A nanobody against an AraC-type arabinose-binding domain

A leucine in a helix of the target lay at the heart of the site, surrounded by side chains from the nanobody's framework and binding loops. The target was an AraC-type arabinose-binding/dimerisation domain-containing protein from unclassified Betaproteobacteria, possibly just one domain of it. All structures and binding effects here were predicted by computation, and none was measured.

Target sequence: MDNDLKIVRREQSARSRQHRGVLTQVIFECDALEVLRTEMDAGSAFDSLEFGDFSAVHFVIGGTPVFRTQHQSADLMPGDSIIFNDERPYTILNGAPSRSVILSILFKTFVTETRA

Starting nanobody: QVQLQESGGGLVQAGGSLRLSCAASGTTVSKNVNGWYRQAPGKEREFVAAIKIRGKTLYADSVKGRFTISRDNAKNTVYLQMNSLKPEDTAVYYCAVIPPRGFRGFGFRYWGQGTQVTVSS

Here is the predicted structure of the unmutated complex.
Amino acid sequence: MDNDLKIVRREQSARSRQHRGVLTQVIFECDALEVLRTEMDAGSAFDSLEFGDFSAVHFVIGGTPVFRTQHQSADLMPGDSIIFNDERPYTILNGAPSRSVILSILFKTFVTETRA
Amino acid sequence: QVQLQESGGGLVQAGGSLRLSCAASGTTVSKNVNGWYRQAPGKEREFVAAIKIRGKTLYADSVKGRFTISRDNAKNTVYLQMNSLKPEDTAVYYCAVIPPRGFRGFGFRYWGQGTQVTVSS
Repeated sequence: MDNDLKIVRREQSARSRQHRGVLTQVIFECDALEVLRTEMDAGSAFDSLEFGDFSAVHFVIGGTPVFRTQHQSADLMPGDSIIFNDERPYTILNGAPSRSVILSILFKTFVTETRA
Repeated sequence: QVQLQESGGGLVQAGGSLRLSCAASGTTVSKNVNGWYRQAPGKEREFVAAIKIRGKTLYADSVKGRFTISRDNAKNTVYLQMNSLKPEDTAVYYCAVIPPRGFRGFGFRYWGQGTQVTVSS
């Protein structure tokens, strides 16, 4: 069997975690980044503080989730992407009755360099 | 088992200061994101401040410049210094410990019992 190809099936749960209607599957991880697939039931949410020191880019794969900060709210659709700075936390919320699916790339924005 | 104990709340006049403390046991504050949230009567709980694992701090716009989050890793305690307090800051303040990257699933976090802050005009 050829081991050069790795397929991470949606149905595989070995690297999945779930809490309060948010199912998260780790697709890929290394020291610099993680790639996550997140499936959100109606009424569920997660926020950027849960990424620790990582920043994120999110891609809406399915559903109509809402991006929210304390001052902004934006409805999202499949195909939309979210790029947001690290200056305040944000929440991704599924307020629709159908499931939302989000692909997230978590990455470090802080480097281990001494500033002058 | 994780326990978070807030203290330092009370009654203060507008323009005054308070320092909140959150002593943690059963978890290590320096390995998690730590946050302060507040809830006024009839309102949703809202974000106030956070300190990330490597020390980056984030603040709600309404408290930026007036509040400072910090932690003492040796005492396993998170602080919120609140200066130039306004009546609008009146709320129950909660500390939170937020495990990173969905350690127990996204949405999970530990909460304290809350401490009342009342700012009189």

Numbering runs sequentially along each chain, without an antibody scheme. That leucine was target Leu49, with Glu50 and Phe51 next along the helix. A script chose the mutations, all in the binder, and each design was made from and compared with the best so far, called the reference.

Design 1 introduced Pro99Val, Pro100Arg and Arg109Phe in CDR3. Both prolines had only grazed target Glu50, while Arg109 formed salt bridges with target Asp47 and Glu50. The design outperformed the start in silico and became the reference. Arg100 took over binder Arg101's salt bridge to target Glu34, hydrogen-bonded to the Glu50 backbone and lay against Phe51 and Phe54. Phe109 rested on target Asp47 and Glu50, and Val99 made no lasting contact. Arginine's long stem and charged tip plausibly suited this aromatic and acidic patch, though no mutation was isolated.

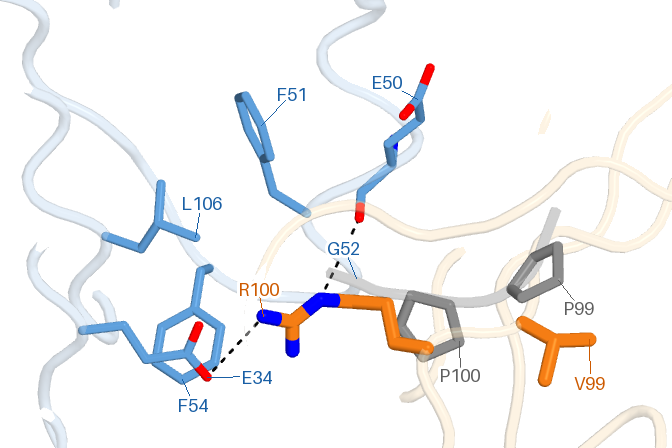
Pro100Arg and Pro99Val near target Glu34, Glu50, Phe51 and Phe54, with old side chains gray, new ones orange and target residues blue. The close-ups each come from a single predicted structure, whose polar contacts are dashed; the text goes by what most predictions agree on, which may be fewer bonds.

Design 2 combined Arg100Phe, Phe106Val and Phe109Asn. Arg100 had paired with target Glu34, Phe109 had covered Asp47 and Glu50, and Phe106 had nestled among Val22, Leu36, Thr38, Phe46, Glu50 and Phe51. Predicted binding was far weaker. Phe100 stayed against the target helix without a salt bridge, Val106 touched only Arg17, and Asn109 hardly reached Glu50. Emptying a largely hydrophobic pocket was probably part of the cost.

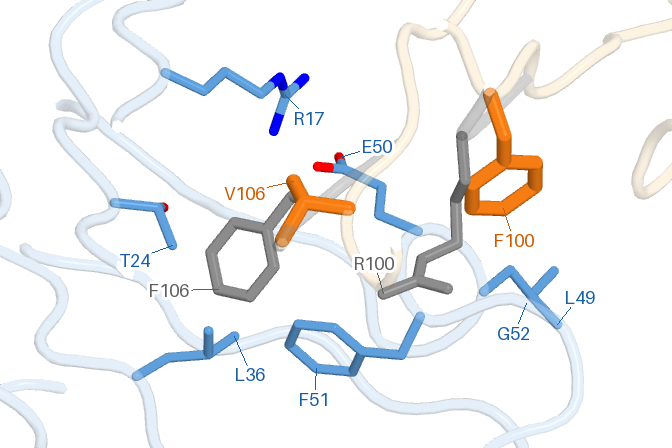
Phe106Val and Arg100Phe with target Arg17, Leu36, Glu50 and Phe51.

Design 3 carried Leu58Val, Ile98Met and Phe106Val. Leu58 had leaned on target Glu87, Arg88 and Pro89, Ile98 on Glu50, and Phe106 in its pocket. The calculation strongly disfavored it. Val58 lost target Pro89, Met98 shifted to Leu49, and Val106 merely brushed Thr24 and Glu50. Valine again appeared too short to replace the ring.

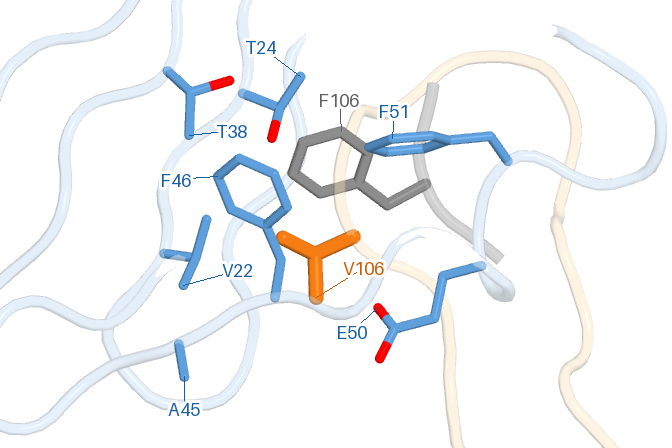
Phe106Val with target Val22, Thr24, Phe46, Glu50 and Phe51.

Design 4 brought Ala50Arg, Arg100Glu, Gly105Val and Gly107Arg. Ala50 had touched target Leu49, Arg100 had paired with Glu34, and the glycine backbones had hydrogen-bonded to Glu34 and Glu50, respectively. It underperformed badly in silico, and no reliable bound arrangement emerged. Crowding at formerly small residues and repulsion between binder Glu100 and target Glu34 were both possible causes.

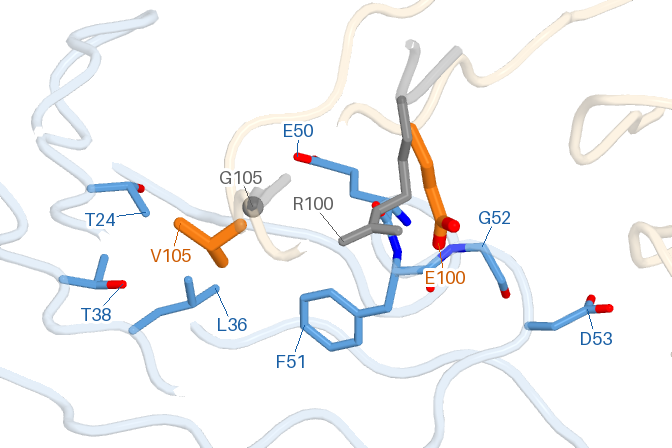
Arg100Glu and Gly105Val, laid onto the earlier pose, near target Leu36, Glu50 and Phe51.

Design 5 paired Ile53Pro with Arg104Phe. Ile53 had touched target Asp53 and bonded to it through its backbone, while Arg104 had formed a salt bridge with Glu29. Predicted binding was essentially unchanged, and the reference stayed. Pro53 kept the contact but, lacking a backbone NH, lost the hydrogen bond. Phe104 settled on target Ser16 and Arg17 as binder Phe103 left them, perhaps an even trade.

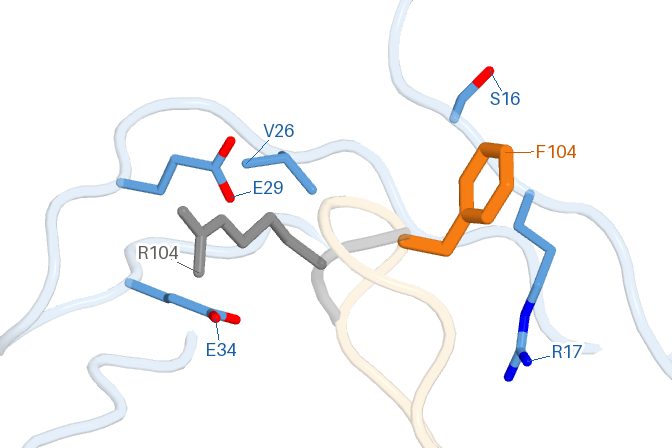
Arg104Phe with target Ser16, Arg17, Glu29 and Glu34.

Design 6 tried Arg100Met, Phe103Trp and Phe108Ile. Arg100 had engaged target Glu34 and the helix, Phe103 had lain on Ser16 and Arg17, and Phe108 on His19. The calculation neither favored nor disfavored it, so it was set aside. Met100 touched only target Gly52, Trp103 spread over Arg15, Arg17 and Val26, and Ile108 made only glancing contact. The larger ring may have offset the lost salt bridge.

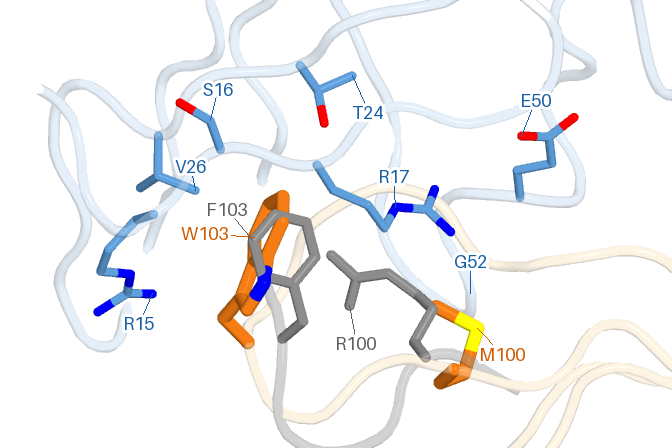
Phe103Trp and Arg100Met with target Arg15, Arg17, Val26 and Gly52.

Design 7 contained Arg54Tyr, Leu58Asp, Phe106Ile and Gly107His. Arg54 had held target Asp53, Leu58 had covered Glu87 through Pro89, Phe106 had filled its pocket, and Gly107 had bonded to the Glu50 backbone. These mutations were predicted to impair binding severely, and the complex could not be modelled with confidence. An aspartate beside target Glu87 or the missing pocket ring could have contributed.

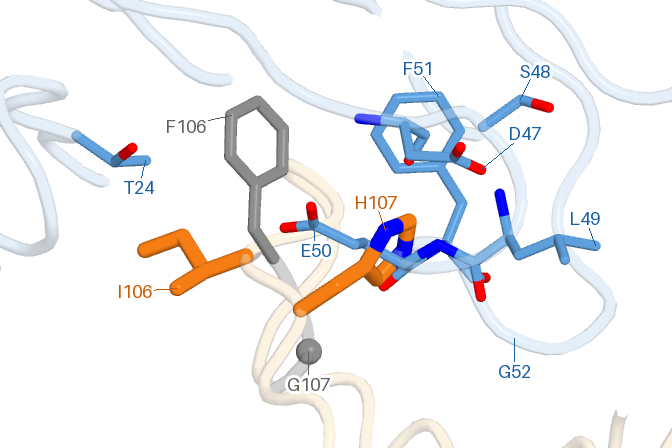
Phe106Ile and Gly107His, laid onto the earlier pose, near target Asp47, Leu49, Glu50 and Phe51.

Design 8 made Val33Asp, Phe103Asn and Phe108Pro. Val33, in CDR1, had sat against target Leu49 and Gly52, while the phenylalanines had lined the strand from Ser16 to His19. It fell far behind the reference in silico, with no dependable pose. Burying a charge against the leucine would likely be costly, but the loss of both rings offered another explanation.

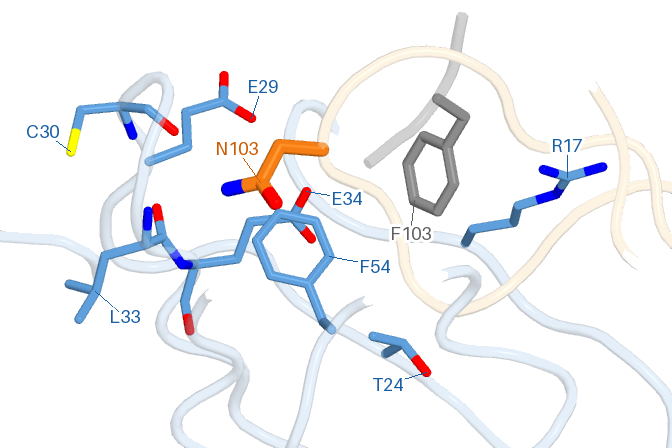
Phe103Asn, laid onto the earlier pose, near target Arg17, Glu29 and Glu34.

Design 9 joined Ile53Val, Gly107Ala and Phe108Ile. Ile53 had contacted target Asp53, Gly107 the Glu50 backbone, and Phe108 His19. It was predicted to bind much more weakly. Val53 preserved the old contacts, but Ala107 pressed on target Glu50 without the hydrogen bond, and binder Phe106 lost target Val22 and Thr38. Ile108 barely reached target Arg17. Since Phe108Ile had appeared in the neutral design 6, suspicion fell on the added methyl at 107.

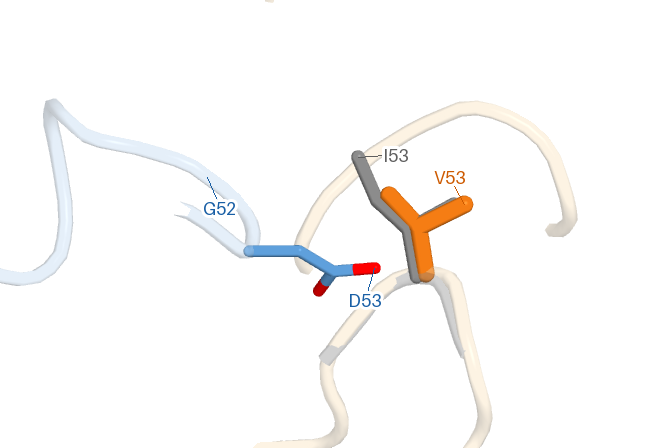
Ile53Val with target Gly52 and Asp53.

Design 10 coupled Arg101Asp with Phe108Ile. Arg101 had no lasting target contact in the reference, and Phe108 had rested on target His19. The calculation favored this design, and both mutations were carried forward. Ile108 now lay against target Arg17 as well as His19, while Asp101 only skimmed Arg17. Replacing a positive charge with a negative one near that arginine may have helped, although no salt bridge formed.

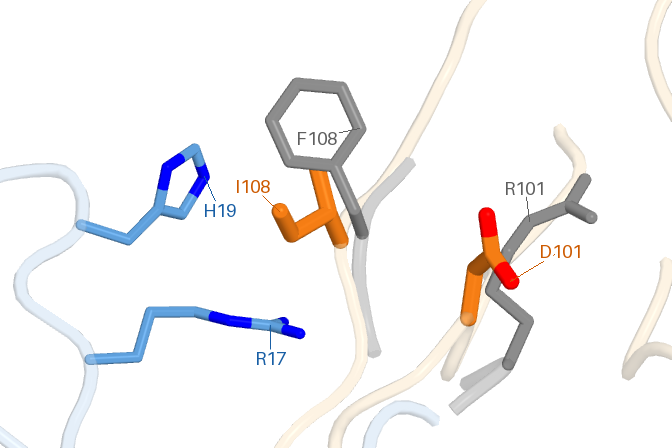
Phe108Ile and Arg101Asp with target Arg17 and His19.

Design 11 introduced Ile53Asn, Leu58Ser and Phe106Trp. Ile53 had contacted target Asp53, Leu58 had touched Glu87, and Phe106 had occupied the pocket with its backbone bonded to Arg17. Predicted binding weakened sharply. Asn53 kept its contacts and Ser58 gained a hydrogen bond to the target Glu87 backbone, but Trp106 touched only Val22 and Thr24. Binder Arg54 also came near the like charge of target Lys108. Tryptophan was probably too bulky for the pocket.

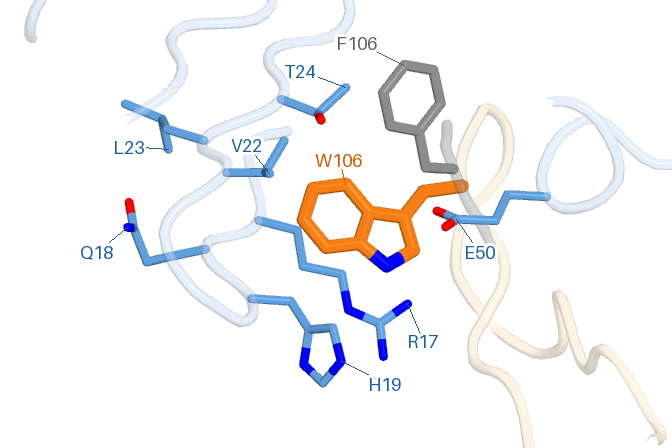
Phe106Trp with target Arg17, Val22, Thr24 and Glu50.

Design 12 combined Ile53Pro, Gly102Glu, Phe103Trp and Arg104Phe. Ile53 had contacted target Asp53, and Gly102 had no stable partner. Phe103 had covered target Arg15 through Arg17 and Val26, while Arg104 had formed salt bridges with Glu29 and Glu34. The design was predicted to bind more tightly and became the reference. The backbones of Glu102 and Trp103 hydrogen-bonded to target Arg15, Phe104 covered Arg15 through Arg17, and Pro53 remained on Asp53. The other mutations had appeared in neutral designs, so the gain may have come from Glu102 or from the combination fitting this basic strand.

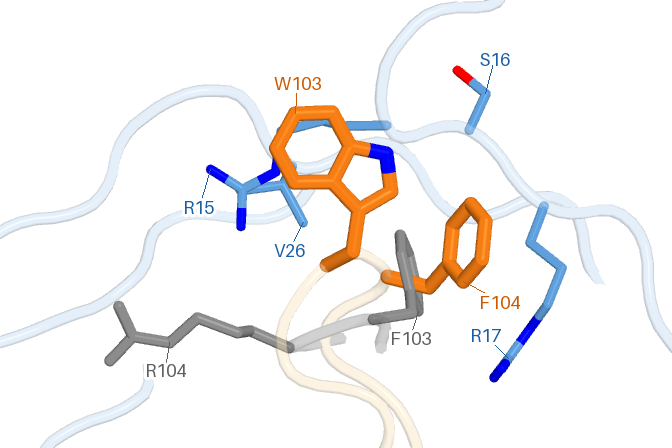
Arg104Phe and Phe103Trp with target Arg15, Ser16, Arg17 and Val26, the old binder laid onto the new pose.

Design 13 tested Trp103Arg, Phe104Leu, Phe106Tyr and Phe109Leu. The original rings had touched, in order, target Arg15, the Arg15 to Arg17 stretch, the pocket, and Asp47 and Glu50. It underperformed by a wide margin in silico. Arg103 kept only its backbone bond, Leu104 touched only target Arg17, and Leu109 came away. Tyr106 retained target Phe51 but lost Leu36 and Phe46, suggesting that a hydroxyl fitted poorly there.

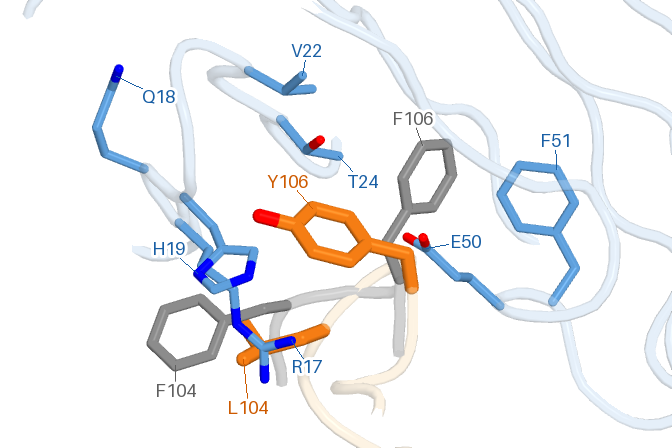
Phe106Tyr and Phe104Leu with target Arg17, His19, Thr24 and Phe51.

Design 14 paired Arg54Pro with Ile108Thr. Arg54 had gripped target Asp53 by a salt bridge and a backbone hydrogen bond while touching Lys108, and binder Ile108 had rested on target Arg17 and His19. The calculation heavily disfavored the pair. Pro54 lost steady contact, and binder Lys52 and Ala50 slipped off target Asp53 and Leu49. Thr108 traded its packing for a hydrogen bond to target Arg17, which apparently could not compensate for a loosened CDR2.

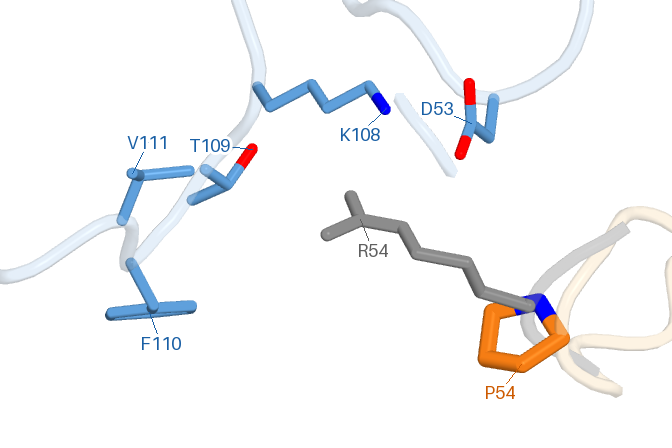
Arg54Pro with target Asp53, Lys108 and Phe110.

Design 15 carried Val33Leu, Pro53Arg, Leu58Asn and Gly105Ile. Val33 had touched target Leu49 and Gly52, Pro53 had touched Asp53, and Leu58 had covered Glu87 and Pro89. Gly105 had lightly brushed target Val26, Glu34, Leu36 and their neighbors. Binding was predicted to be greatly impaired, and no convincing pose was found. Isoleucine may have overfilled the space at 105, but there were no contacts to confirm this.

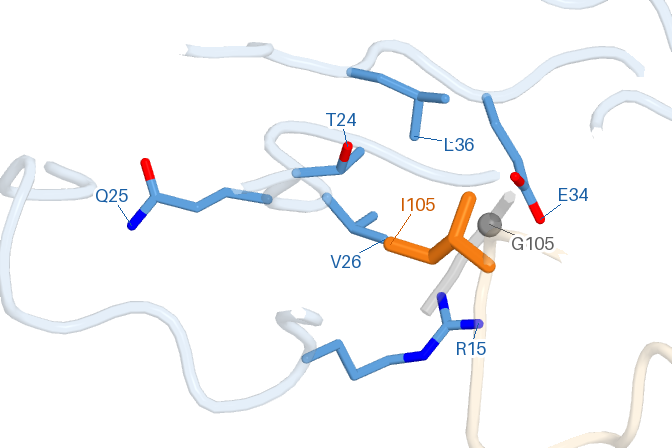
Gly105Ile with target Thr24, Val26, Glu34 and Leu36.

Design 16 combined Arg100Met and Phe106Val. Arg100 had paired with target Glu34, and Phe106 had sat among Thr24, Leu36, Phe46 and Phe51. It was predicted to bind more weakly than the reference. Met100 lost the salt bridge, and Val106 kept target Phe51 but missed Leu36 and Phe46. Binder Phe104 gained target Thr24 and Val26, perhaps softening the loss.

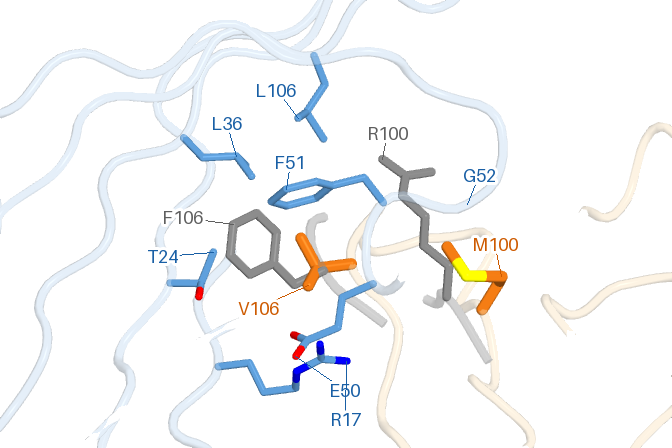
Phe106Val and Arg100Met with target Arg17, Leu36, Glu50 and Phe51.

Design 12 was therefore the best overall, accumulating the mutations of designs 1, 10 and 12. It far outperformed the start in silico, with a confidently modelled interface.

Final nanobody: QVQLQESGGGLVQAGGSLRLSCAASGTTVSKNVNGWYRQAPGKEREFVAAIKPRGKTLYADSVKGRFTISRDNAKNTVYLQMNSLKPEDTAVYYCAVIVRDEWFGFGIFYWGQGTQVTVSS

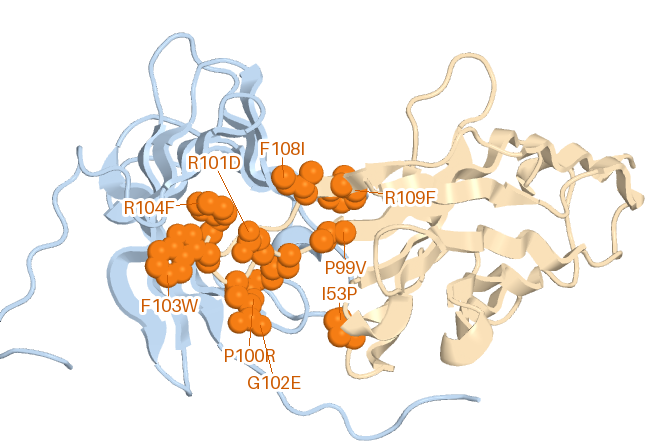
The whole final complex, with the target pale blue, the binder pale orange and side chains that differ from the start as orange spheres.

What did this target want? The predictions favored nonpolar binder residues around target Leu49, namely Val33, Phe47, Ala50 and Ile98, and phenylalanine at 106 in the pocket formed by target Leu36, Phe46 and Phe51. They favored binder Arg54 at target Asp53, Leu58 over Glu87 and Pro89, and Phe109 over Asp47 and Glu50. Binder Arg100 suited target Glu34, although methionine was tolerated in one combination. Along the target strand from Arg15 to His19, the preferred binder had acidic residues at 101 and 102, aromatics at 103 and 104, and isoleucine at 108. Binder Lys56 and Asp61, never varied, supplied salt bridges to target Asp86 and Arg88.

The calculation disfavored every design that replaced binder Phe106, added a side chain at Gly105 or Gly107, or altered Val33, Arg54 or Leu58. Because mutations always came in groups, these were patterns across designs, and no single substitution's predicted effect was established.